Client: What surface does this minibinder cover on its target, the HPr-rel-A system PqqD family peptide chaperone from Sphingobium?

Target: MKAGEARAYVRCADDESIWRELDGLNLVFHRPSGLTHMLTSPLPEICAALDNQPVTAATLLERLSARFDLGEEGDALAALEAHLAELAALGLIGSQPCAIA

Starting binder: QTYSTKEIKFEEDFPVNKPITVSPGGPITVRTEIEKDKQTIYLEDEDGNTAIVTFTRKGDTVTANLRKTFLLNQ

Here is the predicted structure of the unmutated complex.
């Protein structure tokens, strides 16, 4: 068995951010930083699919595929991981190493 | 060309005179104009489609308007 090198991602606490939608664009006011972010798809959808239980990008992709017809895509996971890394870098989601046996 | 305008009322301390960070889910060009009571954000994708988002403070209320313009090739 290979040791896991995946990262797990988690939604930040609900009272840290204020969300408003403008016709498919999302605005999020991040209280700890005082910064406002405007997110375009698929970033708001990614955030909405996270909860308070850390999950890998692969698990999150399965959740998104249940709501959206993504088809068979080898690149979908890599694109999702890039989006997750961007959101984590902004402080809008949490990220932590995940060891898988 | 198609125009779509929506007005969304914001409440609380949403500062229109502080830069709003745009985190696009894909390749877009962003340009921002900031004034005392107004911030306008111009978004353009690779195909030339544009979106203009304008945030305006009027007293204790902030409103947001979105205008989308789609370019047709041909």
């Amino acid at each position: 068995m290979k040791a896991g090198e995946a990262r797990a991602y988690v939604r930040c606490a609900d009272d840290e951010s204020i969300w408003r939608e403008l016709d498919g664009l999302n605005l999020v006011f991040h209280r700890p930083s005082g910064l406002t972010h405007m997110l375009t798809s698929p970033l708001p959808e990614i955030c909405a699919a996270l909860d308070n239980q850390p999950v890998t990008a692969a698990t999150l992709l399965e959740r998104l595929s249940a709501r959206f017809d993504l088809g068979e895509e080898g690149d979908a996971l890599a694109a999702l991981e890039a989006h997750l890394a961007e959101l984590a870098a902004l402080g809008l989601i949490g990220s932590q190493p995940c060891a898988i046996a | 060309q198609t125009y779509s305008t929506k007005e969304i009322k914001f409440e609380e301390d949403f500062p229109v005179n502080k830069p709003i960070t745009v985190s696009p889910g894909g390749p877009i060009t962003v340009r921002t104009e900031i004034e005392k009571d107004k911030q306008t954000i111009y978004l353009e994708d690779e195909d030339g489609n544009t979106a203009i988002v304008t945030f305006t403070r009027k007293g204790d209320t902030v409103t947001a308007n979105l205008r989308k313009t789609f370019l047709l090739n041909q």

Consultant: It covers the target's strands, lying over L22, L25, L27 and M38, while its second strand pairs with the target backbone at T36, M38 and T40. All structures and outcomes here are computed predictions, not laboratory measurements.

Client: The first round is K68R. K68, in the binder's sixth strand, forms a salt bridge with target D23 and a hydrogen bond to its backbone.

Consultant: The replacement is predicted to be harmless, and the start remains the running best. Arginine keeps the hydrogen bond without the salt bridge, suggesting that this charge pair matters little.

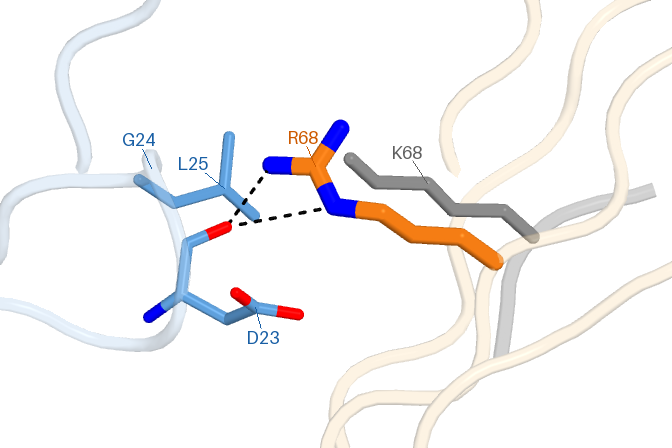
K68R near target D23 and L25, with the old side chain gray, the new one orange and target residues blue. These views use one predicted model apiece and draw its polar contacts as dashes; the description keeps to bonds found in a majority of the models.

Client: What about F14I+S23P? Binder loop residue F14 rests on target T36, and S23 pairs with the backbone of target M38 and T40.

Consultant: The predicted effect is strongly negative, and no reliable binding arrangement emerges. Proline lacks the backbone NH used in strand pairing, a plausible cause, though F14I may contribute.

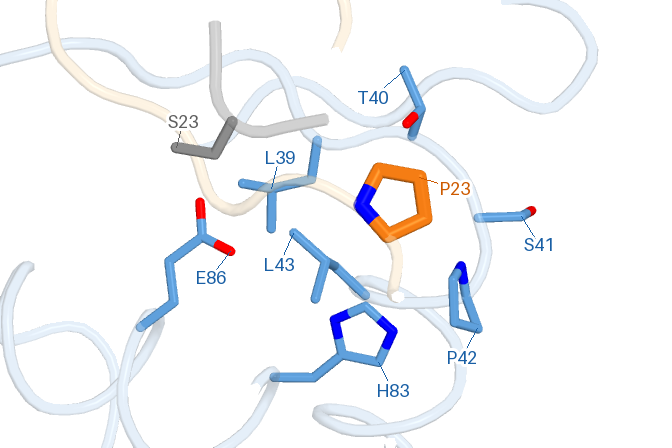
S23P overlaid on the earlier pose, near target L39, T40 and L43.

Client: And P24A+F55P? Binder loop residue P24 grazes target T40, L43 and E86, while F55, in the fifth strand, covers target L27 and M38.

Consultant: That pair is far inferior by the score, with the binder's placement uncertain. Proline at 55 probably disrupts the strand while removing a large nonpolar contact, but neither replacement is isolated.

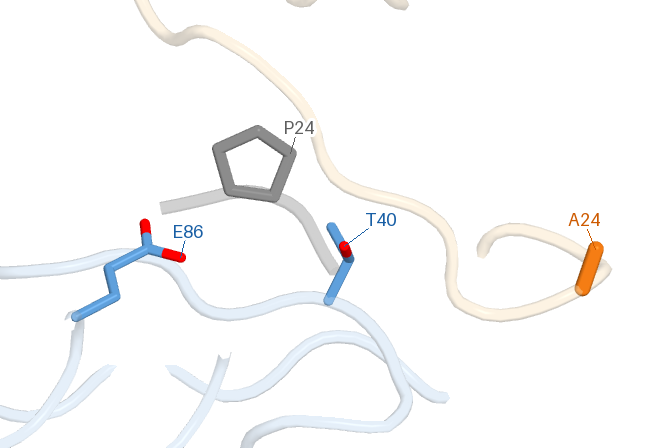
P24A overlaid on the earlier pose, near target T40 and E86.

Client: Next is E12Y+L66V. First-strand E12 makes a salt bridge with target R31, and sixth-strand L66 touches target L22, D23 and L25.

Consultant: The predicted effect is neutral, so neither is kept. Tyrosine trades the salt bridge for target I18 and F29. Valine loses target L25, while binder A64 reaches target L22. Gains and losses may cancel.

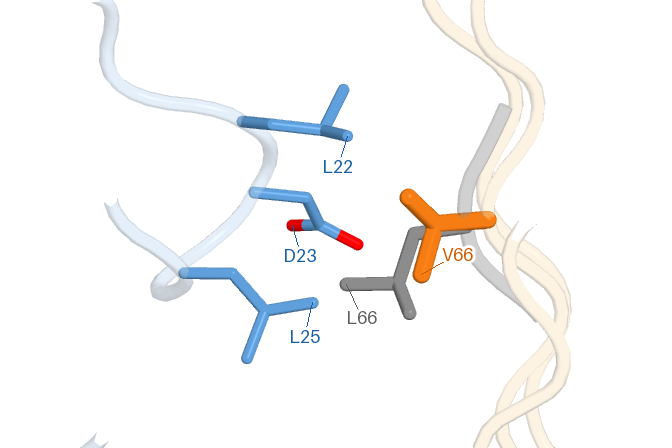
L66V beside target L22, D23 and L25.

Client: How does F10Y+V22D fare? First-strand F10 lies against target R20 and L27, and second-strand V22 just brushes target M38.

Consultant: It is predicted to be harmful, and the modelled complex is too uncertain to read contacts from. Aspartate may be costly beside nonpolar methionine, though this round alone cannot separate it from the tyrosine.

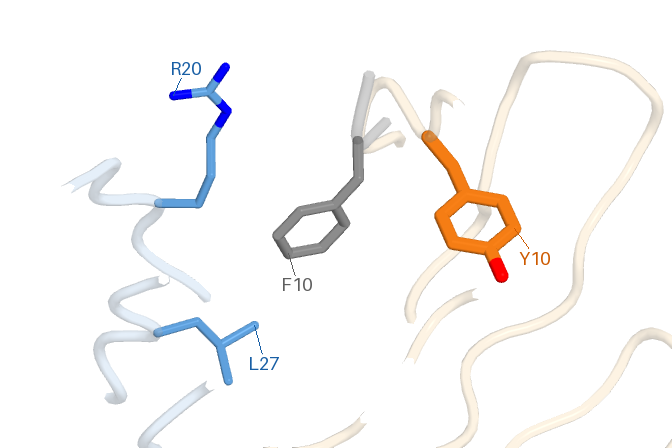
F10Y overlaid on the earlier pose, near target R20 and L27.

Client: What of G25L? This binder loop glycine hydrogen-bonds through its backbone to target T40.

Consultant: It is level with the running best by the score and is not retained. The leucine finds no lasting contact, and binder F10 loses target L27. Perhaps in compensation, binder P24 settles against target T40 and L43, and binder T21 exchanges packing for a hydrogen bond with target H37.

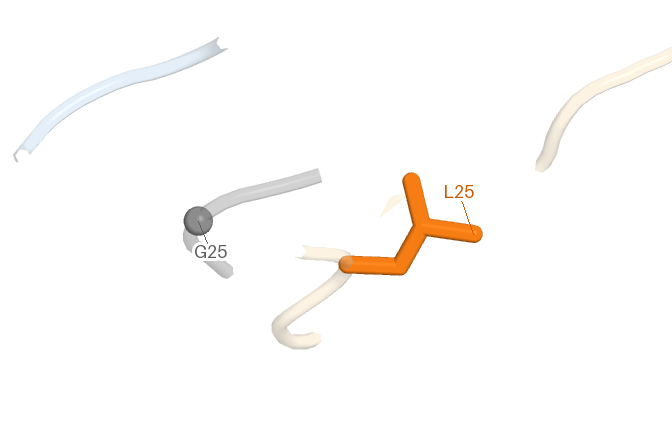
G25L, with the old binder overlaid on the new pose.

Client: Then S4Q+F10Y? In the binder's first strand, S4 skims target D23, and F10 meets target R20 and L27.

Consultant: These are predicted to be harmless, leaving the running best unchanged. Both new residues keep the old contacts. Since tyrosine is tolerated here, V22D becomes the likelier cause of the earlier setback.

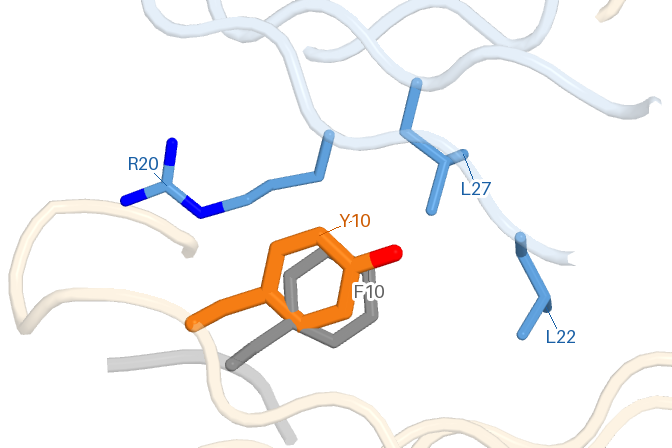
F10Y beside target R20, L22 and L27.

Client: What happens with I8Y+E11F, also in the first strand? I8 touches target L22, and E11 hardly reaches target R20.

Consultant: The predicted effect is positive, making this the running best. Y8 keeps target L22 and hydrogen-bonds to the backbone of D23, while F11 meets target I18 and F29. Target M38 gains binder V22 and loses F55. Either aromatic residue could explain the benefit, through the added bond or wider nonpolar coverage.

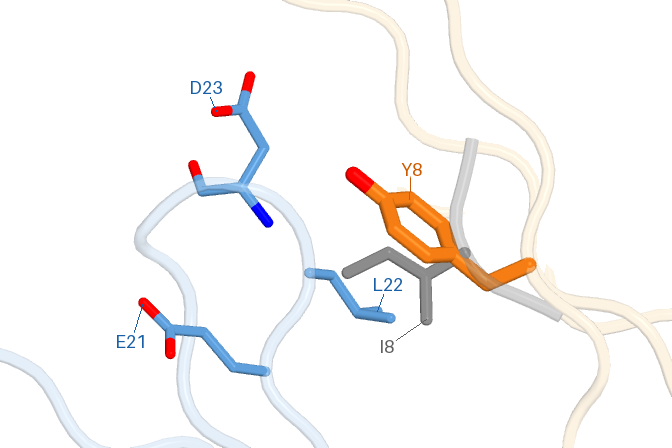
I8Y beside target E21, L22 and D23.

Client: On that design, what does P15Q+S23F do? Binder loop residue P15 leans on target F29, and S23 has its backbone bonds to target M38 and T40.

Consultant: The variant is inferior by the score. F23 reaches target H37, E86 and L90 but loses the T40 bond, and Q15 has no stable partner. The ring may be too bulky for full strand pairing, or losing the proline may be responsible.

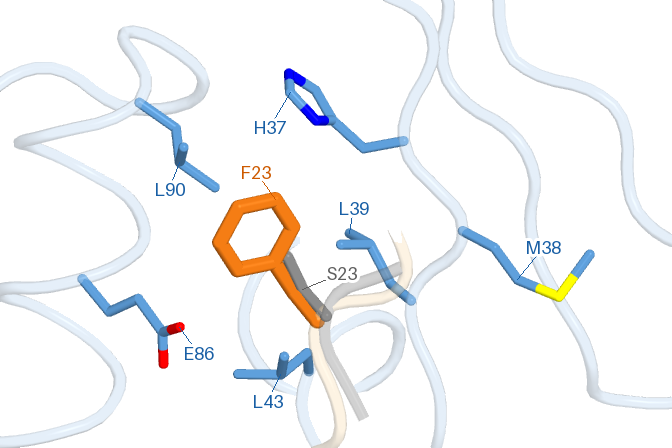
S23F among target H37, M38, E86 and L90.

Client: And F14I+P19L? Both are binder loop positions, with F14 against target T36 and P19 only grazing it.

Consultant: They are predicted to be very harmful, leaving no dependable docked structure. Both variants containing F14I fare badly, which suggests that the phenylalanine matters, although each carries another replacement.

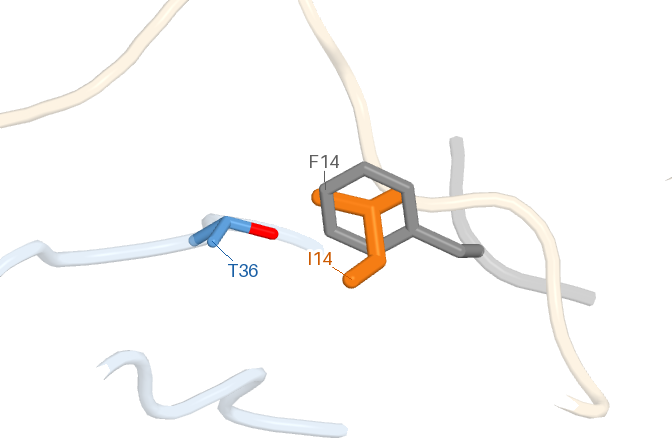
F14I beside target T36.

Client: How about F10I+S23I? Binder F10 contacts target R20 and L27, and S23 holds target M38 and T40 through its backbone.

Consultant: This is far superior by the score and becomes the running best. I23 keeps both pairings and nestles against target H37, L39, L43 and L90. I10 retains target L27, which binder F14 now also touches. Filling a largely nonpolar pocket while preserving strand pairing is the likely advantage, though F10I may share the credit.

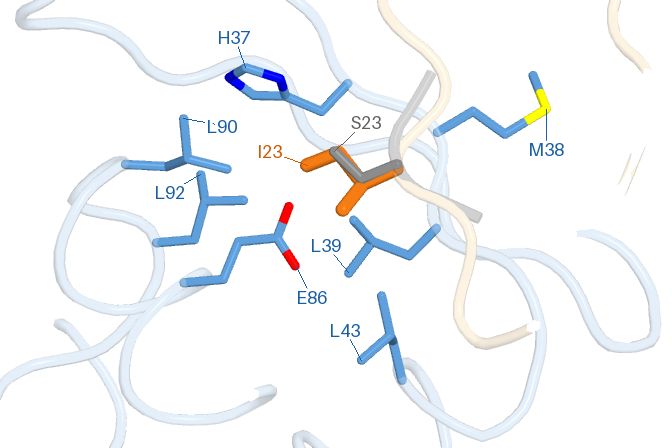
S23I among target H37, L39, L43 and L90.

Client: Next comes K6A+L43A. Binder K6, in the first strand, forms a salt bridge with target D23. The binder's own L43, in the fourth, touches target L25.

Consultant: The predicted effect is negative. Neither alanine maintains a target contact, presumably because it is too short. Either loss could matter, and the leucine might also support the binder's fold.

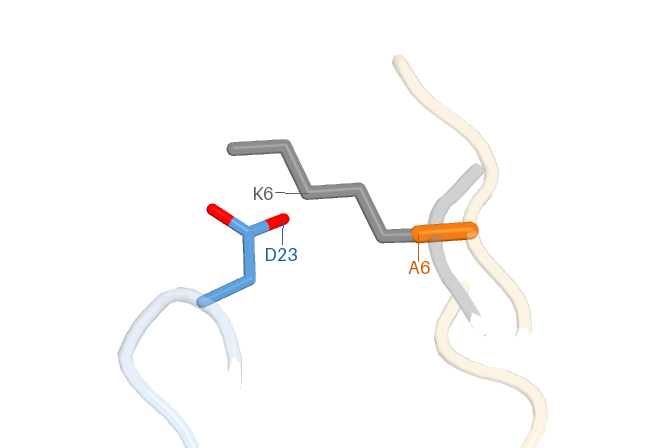
K6A near target D23, with the old binder overlaid on the new pose.

Client: What about I20E alone? This binder loop isoleucine sits against target L27, T36 and H37.

Consultant: It is predicted to be severely harmful, and the binder has no trustworthy placement. The likely reason is the cost of burying a charge where a nonpolar side chain fits, just before the paired strand.

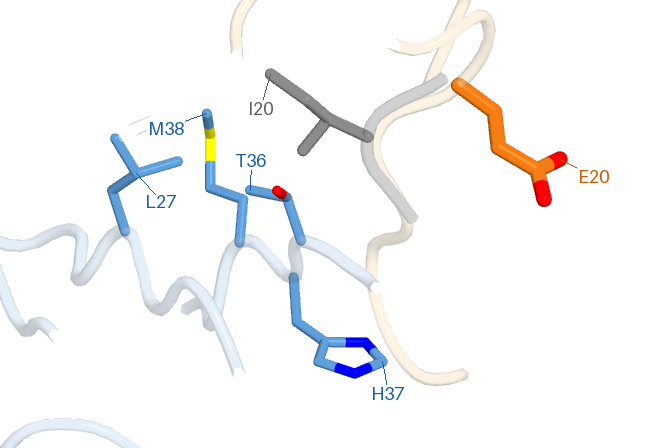
I20E overlaid on the earlier pose, near target L27, T36 and H37.

Client: And E12L? In the running best, binder E12 has no consistent contact with the target.

Consultant: Leucine is predicted to be helpful and joins the running best. It lies against target L27, probably extending the nonpolar seam. Nearby, binder I10 reaches target L22 and binder D13 forms a salt bridge with target R20, while target D23 loses its contacts with K6 and its backbone bond to Y8.

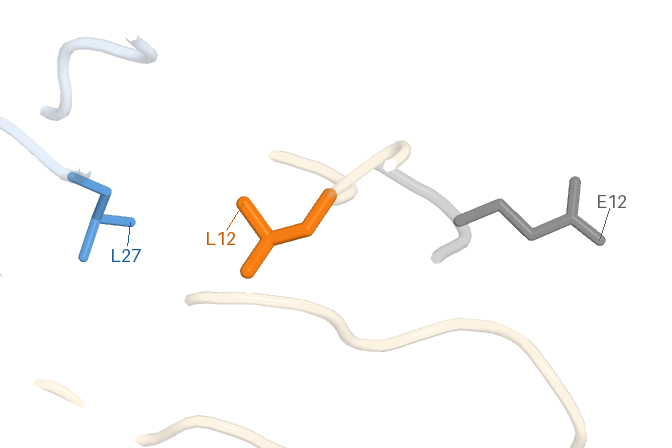
E12L near target L27, with the old binder overlaid on the new pose.

Client: What follows from F14Y+T21V? Binder F14 now touches target I18, F29 and T36. Second-strand T21 pairs with target T36 and M38 and hydrogen-bonds to H37.

Consultant: The predicted effect is sharply negative. The binder shifts, Y14 has no steady partner, and V21 holds only target M38. Binder I10, L12 and I23 also lose contacts. The added hydroxyl may fit poorly in the nonpolar patch, but valine's part cannot be separated out.

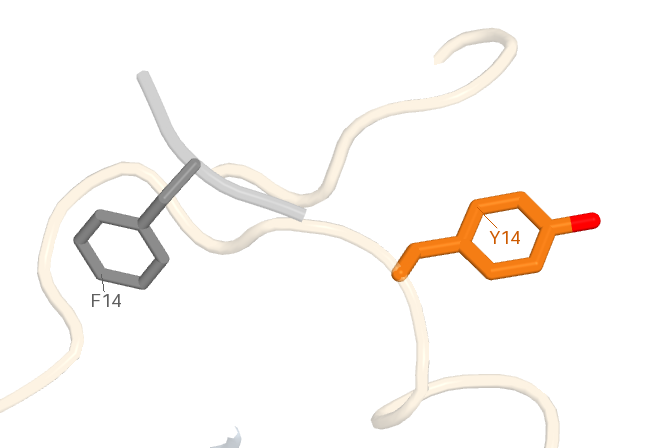
F14Y, with the old binder overlaid on the new pose.

Client: Then L66G+K68S? Binder L66 covers target L22 and L25, and K68 has its salt bridge and hydrogen bond with target D23.

Consultant: The pair is predicted to be harmless, though it is not carried forward. G66 loses those contacts, and S68 only skims target D23. Binder K6 regains its salt bridge there, while I10 and F14 reach target R20 and L27 respectively, which may compensate.

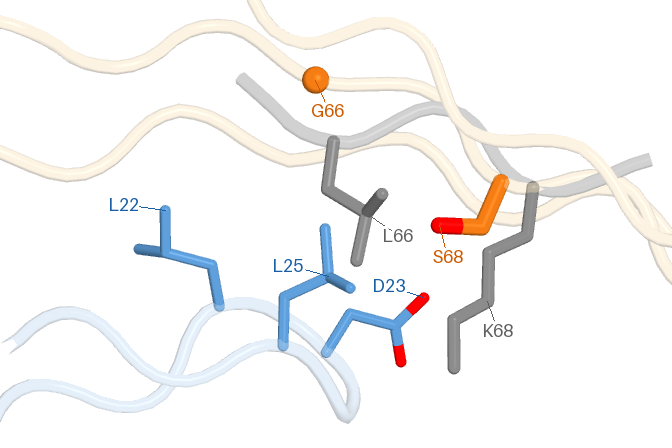
L66G+K68S near target L22, D23 and L25.

Client: How does G25N+G26N compare? In this binder loop, the G25 backbone bonds to target T40 and H83, and G26 brushes target T40 and S41.

Consultant: By the score, it is inferior. Neither asparagine holds the target. Binder P24 gains target T40 and L43, but I23 loses target E86 and L90, and I41 loses target M38. Since G25L is tolerated in the starting design, the cause may be G26N, or a loop shape that matters once I23 is present.

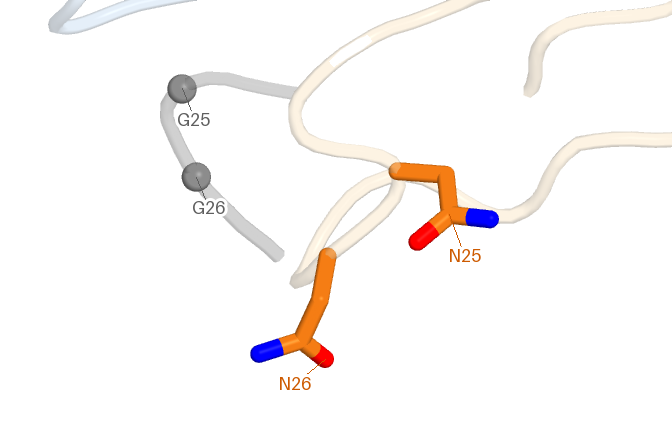
G25N+G26N, with the old binder overlaid on the new pose.

Client: What about L12V+I23E? Binder L12 touches target L27, and I23 sits among target H37, L39, L43, E86 and L90.

Consultant: Together they are predicted to be harmful. Valine scarcely reaches target L27. Glutamate keeps the strand pairing and hydrogen-bonds to target H37, but loses target L43 and lies near the negative E86. Charge repulsion and reduced packing may both contribute.

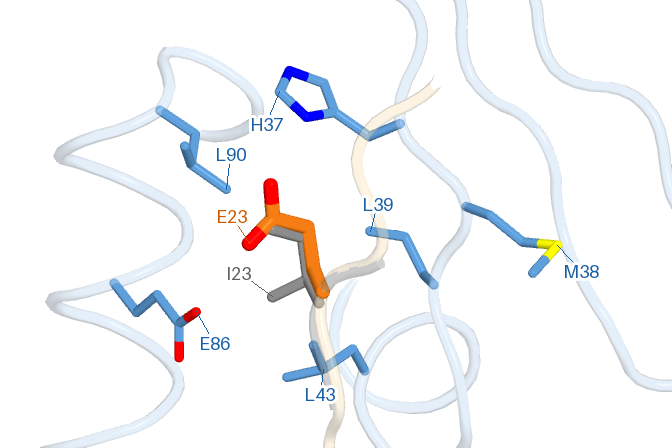
I23E among target H37, L39, E86 and L90.

Client: And T21K? Binder T21 has backbone bonds to target T36 and M38, plus a hydrogen bond to H37.

Consultant: The predicted effect is neutral, so threonine stays. Lysine keeps the backbone pairing and drops the bond to target H37, suggesting that the backbone matters most here.

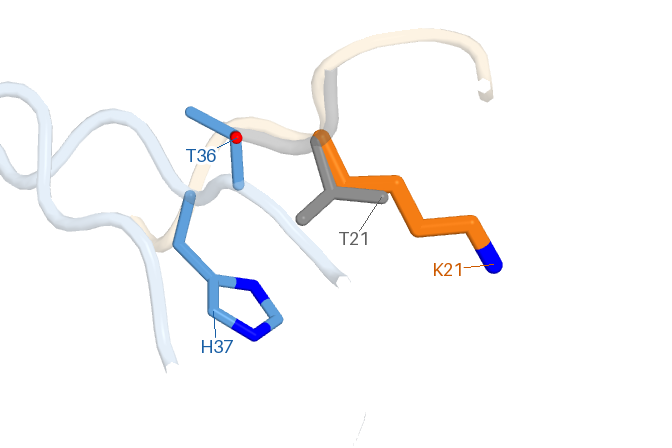
T21K beside target T36 and H37.

Client: Which design is best overall?

Consultant: The one carrying I8Y+F10I+E11F+E12L+S23I. It is far superior to the start by the score, and its interface is predicted with confidence.

Its sequence: QTYSTKEYKIFLDFPVNKPITVIPGGPITVRTEIEKDKQTIYLEDEDGNTAIVTFTRKGDTVTANLRKTFLLNQ

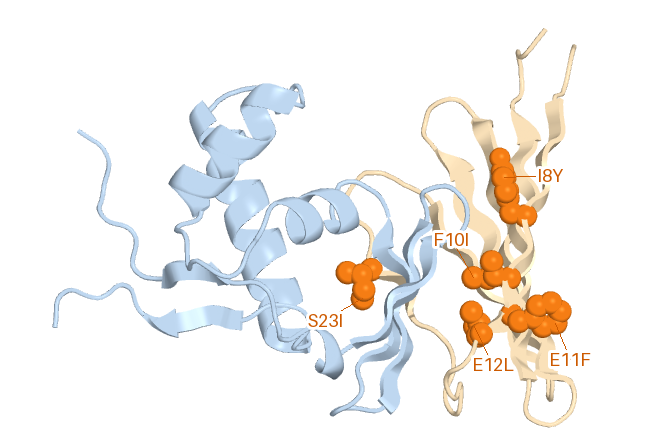
The whole final complex, with the target pale blue, the binder pale orange and side chains that differ from the start as orange spheres.

Client: So what does this target want from a binder?

Consultant: The predictions favor backbone pairing from binder positions 21 and 23 to target T36, M38 and T40, with isoleucine at 23 reaching target L39, L43 and L90. They also favor nonpolar cover across the target's strands: binder L12 and F55 on L27, I20 on T36, and F14 on I18 and F29. Binder Y8 and I10 meet target D23 and L22, while F11 has no clear contact in the final complex. Single replacements support nonpolar side chains at 12 and 20; the other side-chain preferences are inferred from pairs.

Binder positions 66 and 68 appear tolerant. The predictions disfavor acidic residues at binder 20 and probably 22 and 23, and, with the uncertainty of paired changes, proline in the contacting strands, replacing F14, trimming both K6 and L43, or putting asparagines at both 25 and 26.